# Editing an antibody against a RelE/StbE toxin

The target is a bacterial RelE/StbE family addiction module toxin: MRFLYSKNAQKQFKKLDSAIQKRIKDYTQELQKLENPRKRGKALAGNLSGFWRYRVGDYRIICEIIDSELIIYAINITHRSRAYQ

The starting antibody Fv, numbered sequentially along each chain: VH: QVQLQESGPGLVKPSETLSLTCTVSGGSISSDEWSWIRQPPGKGLEWIGYIREFGRTNYNPSLKSRVTISVDTAKNQFSLNLNSVTAADTAVYYCARSEFKNEGDRLILGMFDVWGQGTPVTVSS VL: DIVMTQSPLSLPVTPGEPASMSCRSSQSLLNEFGQIQLDWYLQKPGQSPQLLIYLASNRFSGVSDRFSGSGSGTNFTLKISRVEAEDVGVYYCMQSAEYPTTFGPGTKVDIK

Here is the predicted structure of the unmutated complex.
């Protein structure tokens, strides 16, 4: 599956330092090789039901896995809060 | 500075389809959740559903069998179709945006930060 | 569905005095991130709703600091420190913790 970023996620990605950008790129390249991208990360619940979360260092990437389009679509990249680690 | 404007007929006959369009200006439709919300006369607000990128929709279960929300990215518009209307569907119809964003270490989602002005729809013979 | 209730349904106010209103949810509004998915909207007469407070206690951009939100669990409060004439309208609480998103019935604020 291809890994793509929403317009907002692209803006978030560009603000990250280069080291974390590389770690995310390496992680997403490995995700694209998986037969099932749901073998990593975690399904979310509540108002994020149907979304998937991946973690890279202290960051989480919230995605929609769109099977009909063969896309892993990142919609949000946020630093993990200590309040919900 | 995103702005939303509803358009469509103000009068619809029972059993027909209500069709409304929301025009988005000052921003791209391609990234947020775009919702329809209605308010019957003298009553509260009811969420109808949303559409987001790649045609993903989510509808209020109370309306799901009759509702279709669609997007036209070339026109920067999204639309509501509500089939088989009755007098109970008489309301002011609003379109609204919900944005995903970070505020510090908090994820903001599900809030309606931009609303259209609303368009009244009457279902009557 | 999460049922939202509000009290009082009608709140007569005197300008310059404080006002307070309540919202209750049928279940917790905490999400997986520990955030309270509760918002407050004001609908002034003849206008569309406008966002006042999000995540229970955060003022939206441009909202007067006379407004404050608080609460946890299933009990939430909106306060106006000094009521002004432009505060007249219906105040709705809304939960976005689970779909369908649901609104309370509103608290109608009027000048005495």

Every structure and binding outcome here is computed, not measured.

## Heavy-chain Phe100Ile/Asn102Phe

Phe100 rests against the toxin's Ile75, while Asn102 hydrogen-bonds to its Asn76 and Ile77 backbone and touches Thr78. Does predicted binding go up, go down or stay flat with these swaps?

Down. Ile100 meets the toxin's Phe51 and Phe102 meets Ile62 and Asn76. The lost hydrogen bonds may matter, but neither swap is isolated.

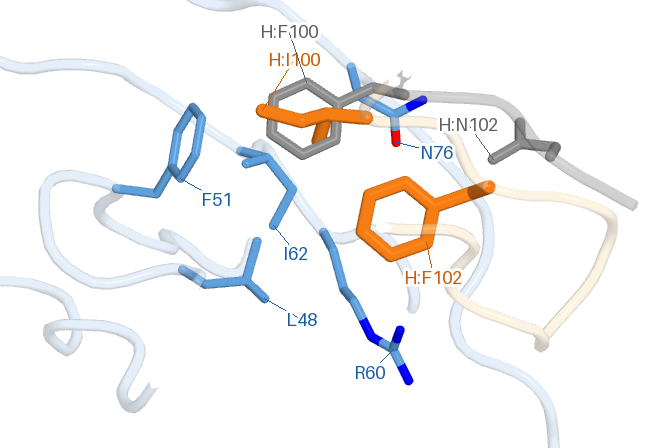
Heavy-chain Phe100Ile/Asn102Phe near toxin Phe51, Ile62 and Asn76, with old side chains gray, new ones orange and toxin residues blue. In every panel, a dashed line is a polar contact in that particular model; the text follows the consensus of the predictions, so the two can differ.

## Heavy-chain Arg56Tyr

Arg56 forms a salt bridge with the toxin's Glu64 and hydrogen-bonds to its Gly50 backbone. Imagine tyrosine here: how would affinity compare?

It is predicted to be lower. Tyr56 only leans on Gly50, and light-chain Glu32 lets go of the toxin's Leu44 and Ala45. Removing a positive partner from Glu64 without replacing it probably hurts.

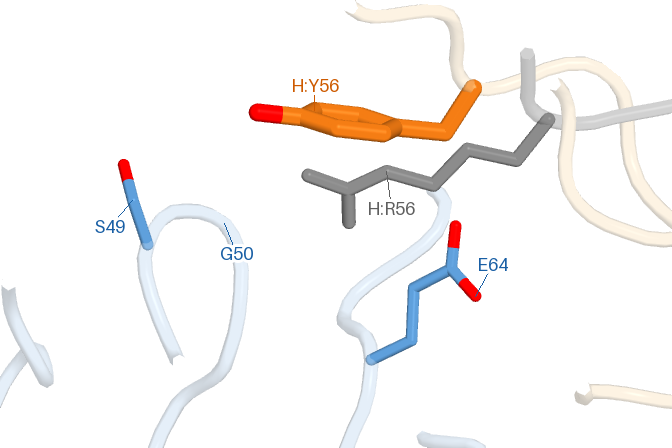
Heavy-chain Arg56Tyr with toxin Ser49, Gly50 and Glu64.

## Heavy-chain Glu53Arg/Asn102Phe

Glu53 touches and hydrogen-bonds to the toxin's Tyr73, and Asn102 holds its Asn76–Thr78 stretch. Is this variant better, worse or the same?

About the same, by prediction. The antibody shifts, Arg53 pairs with the toxin's Glu64, and Phe102 contacts Ile62, Ile75 and Asn76. The new salt bridge may offset the lost hydrogen bonds.

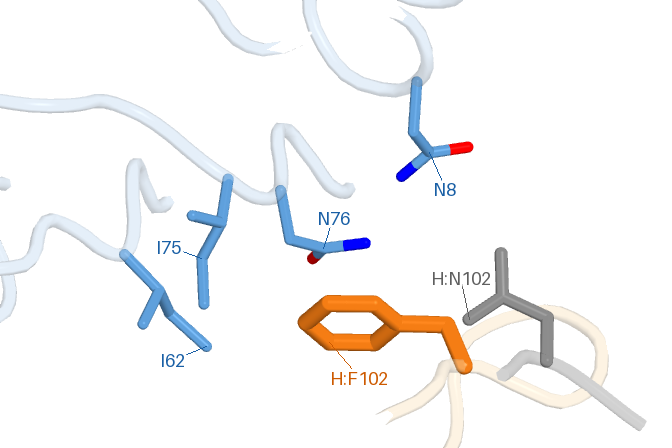
Heavy-chain Asn102Phe with toxin Ile62, Ile75 and Asn76.

## Heavy-chain Arg56Tyr/Asn102Tyr/Leu109Ile and light-chain Ala97Val

Arg56 and Asn102 grip the toxin's Glu64 and Asn76. Leu109 lies against its Asn47 and Leu48, and Ala97 bonds to Asn47, backbone to backbone. With these swaps, would binding remain the same?

No, it is predicted to fall sharply. The variant has no reliable modelled placement, so contacts cannot explain the drop.

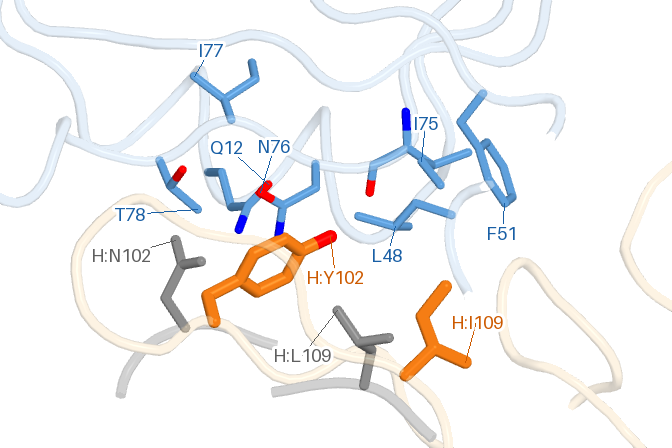
Heavy-chain Asn102Tyr and Leu109Ile with toxin Leu48, Phe51 and Asn76.

## Heavy-chain Glu53Arg

Glu53, the partner of the toxin's Tyr73, now changes alone. Would the antibody lose its grip?

No, its predicted grip holds about steady. Arg53 still touches Tyr73, without the hydrogen bond, and heavy-chain Asp105 gains a salt bridge to the toxin's Arg82. The bond to Tyr73 seems dispensable.

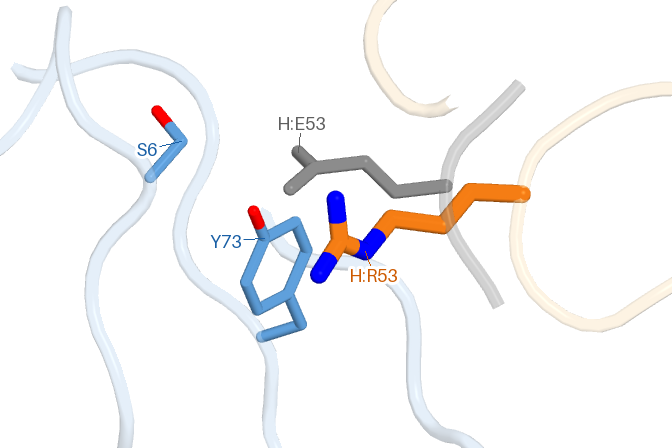
Heavy-chain Glu53Arg with toxin Ser6 and Tyr73.

## Heavy-chain Glu53Arg/Arg56Tyr/Asn102Tyr and light-chain Ser96Lys

Glu53, Arg56 and Asn102 engage the toxin's Tyr73, Glu64 and Asn76 respectively, while Ser96 makes a backbone hydrogen bond to its Asn47. Up, down or flat?

Predicted binding goes up, making this the running best. In a shifted pose, Arg53 takes over the Glu64 salt bridge from heavy-chain Arg52 and Arg56. Tyr56 covers the toxin's Ser49 and Gly50, bonding to the Gly50 backbone. Tyr102 touches Asn8 and Asn76 and bonds to the Ile75 backbone, and Lys96 keeps hold of Asn47.

Arg56Tyr hurts alone, so it may be acceptable here because Arg53 supplies the charge. No single swap can claim the gain.

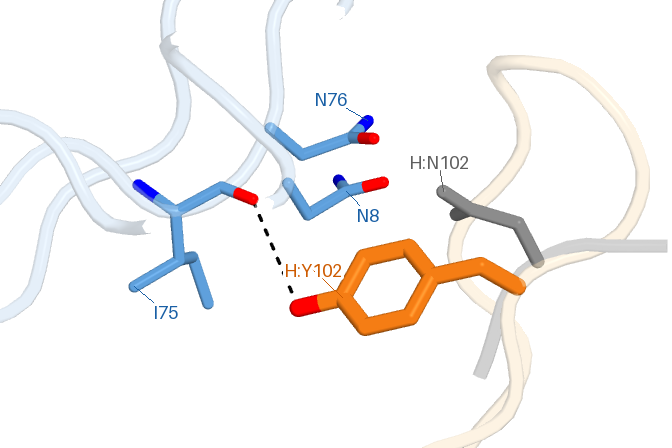
Heavy-chain Asn102Tyr with toxin Asn8, Ile75 and Asn76.

## Heavy-chain Arg52Thr/Tyr56Leu and light-chain Phe33Ile/Tyr99Asp

Arg52 bonds to the toxin's backbone at Asn47 and Ser49 and touches Phe51. Tyr56 covers Ser49 and Gly50, Phe33 sits against a patch including Leu48, Arg60 and Ile62, and Tyr99 touches Gly46 and Ser49. How would this variant's affinity compare with the running best?

Far lower, in the prediction, with no dependable pose. Shrinking so many contact residues plausibly removes too much surface.

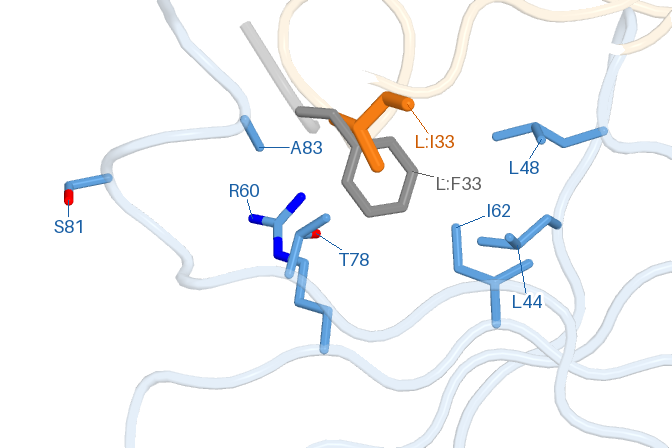
Light-chain Phe33Ile with toxin Leu48, Arg60 and Ile62.

## Heavy-chain Arg53His/Phe100Gln/Leu109His and light-chain Tyr99Leu

Arg53 pairs with the toxin's Glu64, Phe100 and Leu109 press on its Phe51, and Tyr99 meets Gly46 and Ser49. Better, worse or the same?

Predicted binding is much worse, and the docking is uncertain. Weakening the charge at Glu64 and putting polar groups beside Phe51 could both contribute.

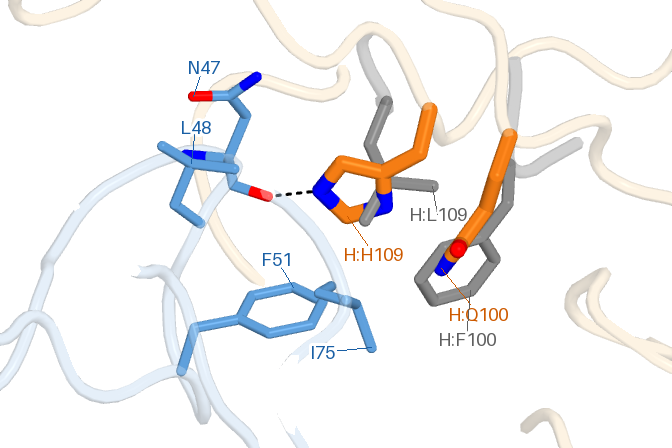
Heavy-chain Leu109His and Phe100Gln with toxin Leu48, Phe51 and Ile75.

## Heavy-chain Tyr56Glu and light-chain Phe33Pro

Tyr56 lies over the toxin's Ser49 and Gly50, and Phe33 covers the patch around its Leu48 and Ile62. Would binding stay the same?

No, a large decrease is predicted. Glu56 puts negative charge near the toxin's Glu64, while Pro33 only grazes Ala83. Repulsion and lost hydrophobic packing are both likely costs.

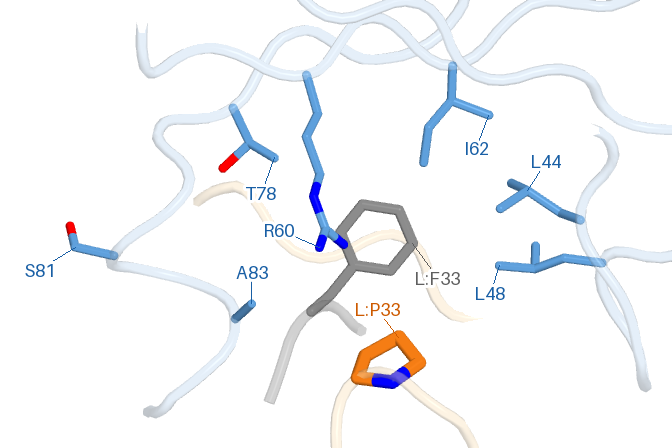
Light-chain Phe33Pro with toxin Leu48, Ile62 and Ala83.

## Light-chain Tyr99Pro

Tyr99 touches the toxin's Gly46 and Ser49. Would proline loosen the grip?

No, the predicted grip tightens, and this becomes the running best. Pro99 touches only Gly46, while heavy-chain Arg53 adds packing against the toxin's Glu64. The contacts explain little, though proline may steady its own loop.

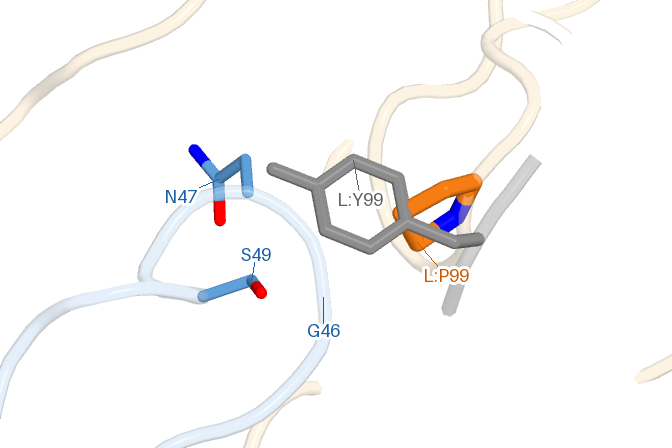
Light-chain Tyr99Pro with toxin Gly46, Asn47 and Ser49.

## Heavy-chain Asp105Gly and light-chain Lys96Thr

Asp105 hydrogen-bonds to the toxin's Thr78 and, through its backbone, to Asn76. Lys96 leans on the toxin's Asn47 and shares a backbone bond with it. Up, down or flat?

Up, by prediction, and both swaps join the running best. The backbones of Gly105 and heavy-chain Leu107 bond to the toxin's Asn76, with Gly105 also reaching Gln12. Thr96 keeps its backbone bond as light-chain Asn31 and Gln37 close in on Asn47. Smaller residues may let the loops settle closer, though the swaps are not tested separately.

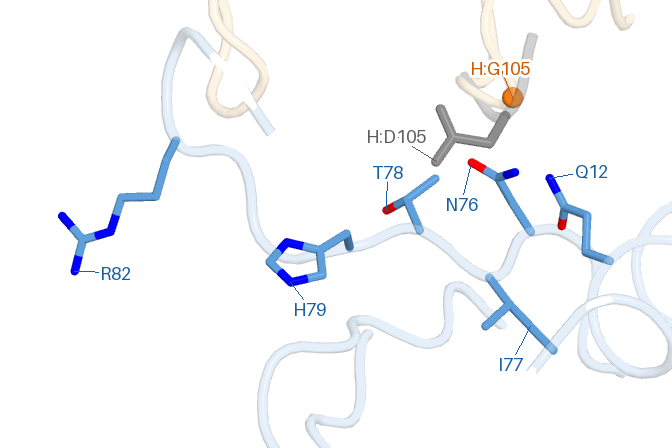
Heavy-chain Asp105Gly with toxin Gln12, Asn76 and Thr78.

## Heavy-chain Leu109Phe

Leu109 touches the toxin's Phe51 and makes a backbone bond to its Asn47. How would affinity compare with phenylalanine here?

It is predicted to be far lower. Phe109 contacts Asn47, Leu48 and Phe51 but loses the backbone bond, and heavy-chain Leu107 loses Leu48, Phe51 and Asn76. The ring probably crowds its neighbour out of a site that suits leucine's shape.

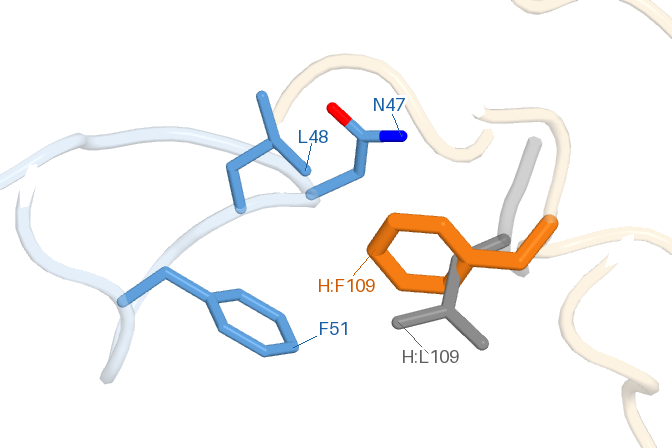
Heavy-chain Leu109Phe with toxin Asn47, Leu48 and Phe51.

## Heavy-chain Arg52Asn/Tyr56Asn/Arg106Tyr and light-chain Phe33Leu

Arg52 and Tyr56 hold the toxin's Ser49–Phe51 loop, Arg106 skims its surface around Thr78, and Phe33 covers Leu48, Arg60 and Ile62. Better, worse or the same?

Much worse, in the prediction. Asn52 keeps the Ser49 bond but loses Phe51, and Asn56 hardly reaches the loop. Tyr106 bonds to the toxin's Asn8, and Leu33 trades Arg60 for Ile75 and Asn76. The pose shifts, taking heavy-chain Phe54 off the toxin's Ile66 and Tyr73. The new contacts apparently cannot repay those losses.

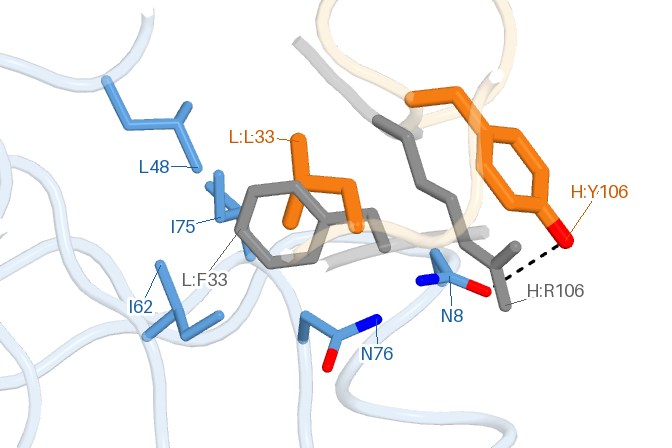
Light-chain Phe33Leu and heavy-chain Arg106Tyr with toxin Asn8, Leu48, Ile62 and Asn76.

## Heavy-chain Arg53Ile/Asn58His/Gly105Ala/Leu109Tyr

Arg53 pairs with the toxin's Glu64, Asn58 brushes Ser49, Gly105 bonds to Gln12 and Asn76, and Leu109 contacts Asn47 and Phe51. Would binding remain the same?

No, it is predicted to drop steeply, leaving no trustworthy pose. The missing charge and another ring at position 109 are plausible suspects.

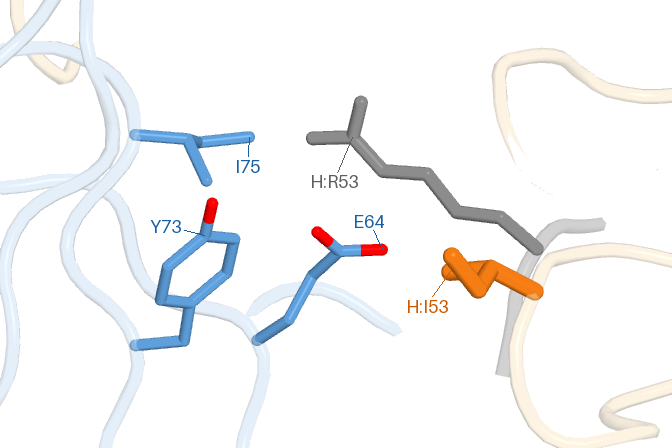
Heavy-chain Arg53Ile with toxin Glu64, Tyr73 and Ile75.

## Light-chain Thr96Asn

Thr96 bonds to the toxin's Asn47, backbone to backbone. Would asparagine loosen the grip?

No, the predicted grip is about the same, so threonine stays. Asn96 makes only glancing contact with Asn47, suggesting that other residues hold it well enough.

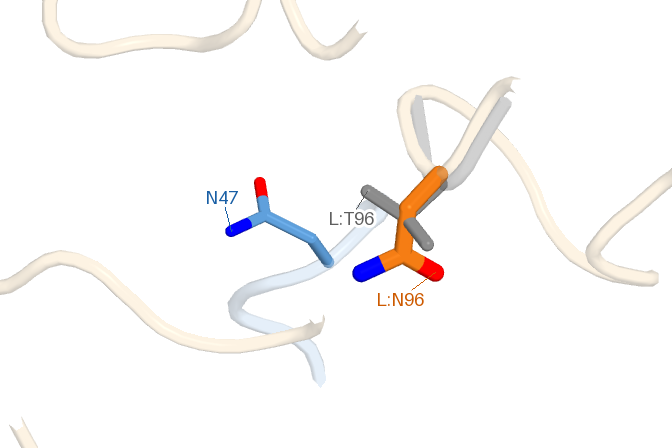
Light-chain Thr96Asn with toxin Asn47.

## The final design

The best design comes from the Asp105Gly/Lys96Thr round. It carries heavy-chain Glu53Arg/Arg56Tyr/Asn102Tyr/Asp105Gly and light-chain Ser96Thr/Tyr99Pro, and is predicted to bind far better than the start, with a confidently modelled interface.

Its sequence is: VH: QVQLQESGPGLVKPSETLSLTCTVSGGSISSDEWSWIRQPPGKGLEWIGYIRRFGYTNYNPSLKSRVTISVDTAKNQFSLNLNSVTAADTAVYYCARSEFKYEGGRLILGMFDVWGQGTPVTVSS VL: DIVMTQSPLSLPVTPGEPASMSCRSSQSLLNEFGQIQLDWYLQKPGQSPQLLIYLASNRFSGVSDRFSGSGSGTNFTLKISRVEAEDVGVYYCMQTAEPPTTFGPGTKVDIK

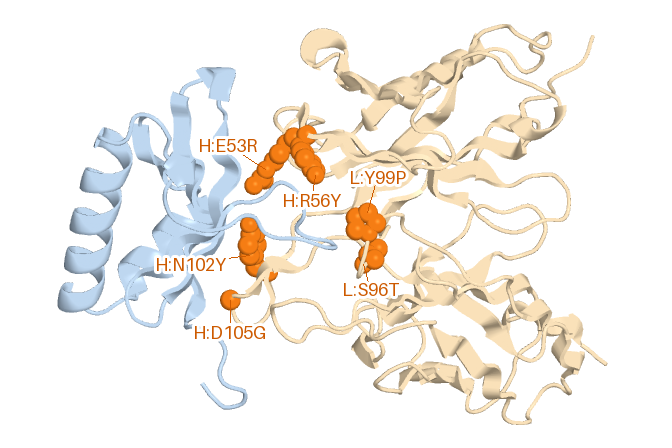
The final complex, with the toxin pale blue, the antibody pale orange and the changed side chains as orange spheres.

## What this toxin wants

The predictions favor a positive partner for the toxin's Glu64, here heavy-chain Arg53. With that in place, heavy-chain Arg52 and Tyr56 can hydrogen-bond to the loop at the toxin's Ser49.

They also favor hydrophobic cover. Heavy-chain Phe100, Leu107 and Leu109 gather on the toxin's Phe51, heavy-chain Phe54 meets its Ile66 and Tyr73, and light-chain Phe33 covers its Leu48, Arg60 and Ile62.

Around the toxin's Ile75 and Asn76, the favored pairing is heavy-chain Tyr102, a ring that can hydrogen-bond, with Gly105, which bonds through its backbone. Beside the toxin's Gly46 and Asn47, proline suits light-chain position 99, and either threonine or asparagine suits position 96.

The predictions argue against a bulky ring at heavy-chain position 109 and against stripping positive charge from around Glu64. Less certainly, because these swaps come only in combinations, they disfavor an acid near Glu64 and smaller replacements for light-chain Phe33 or heavy-chain Arg52 and Phe100.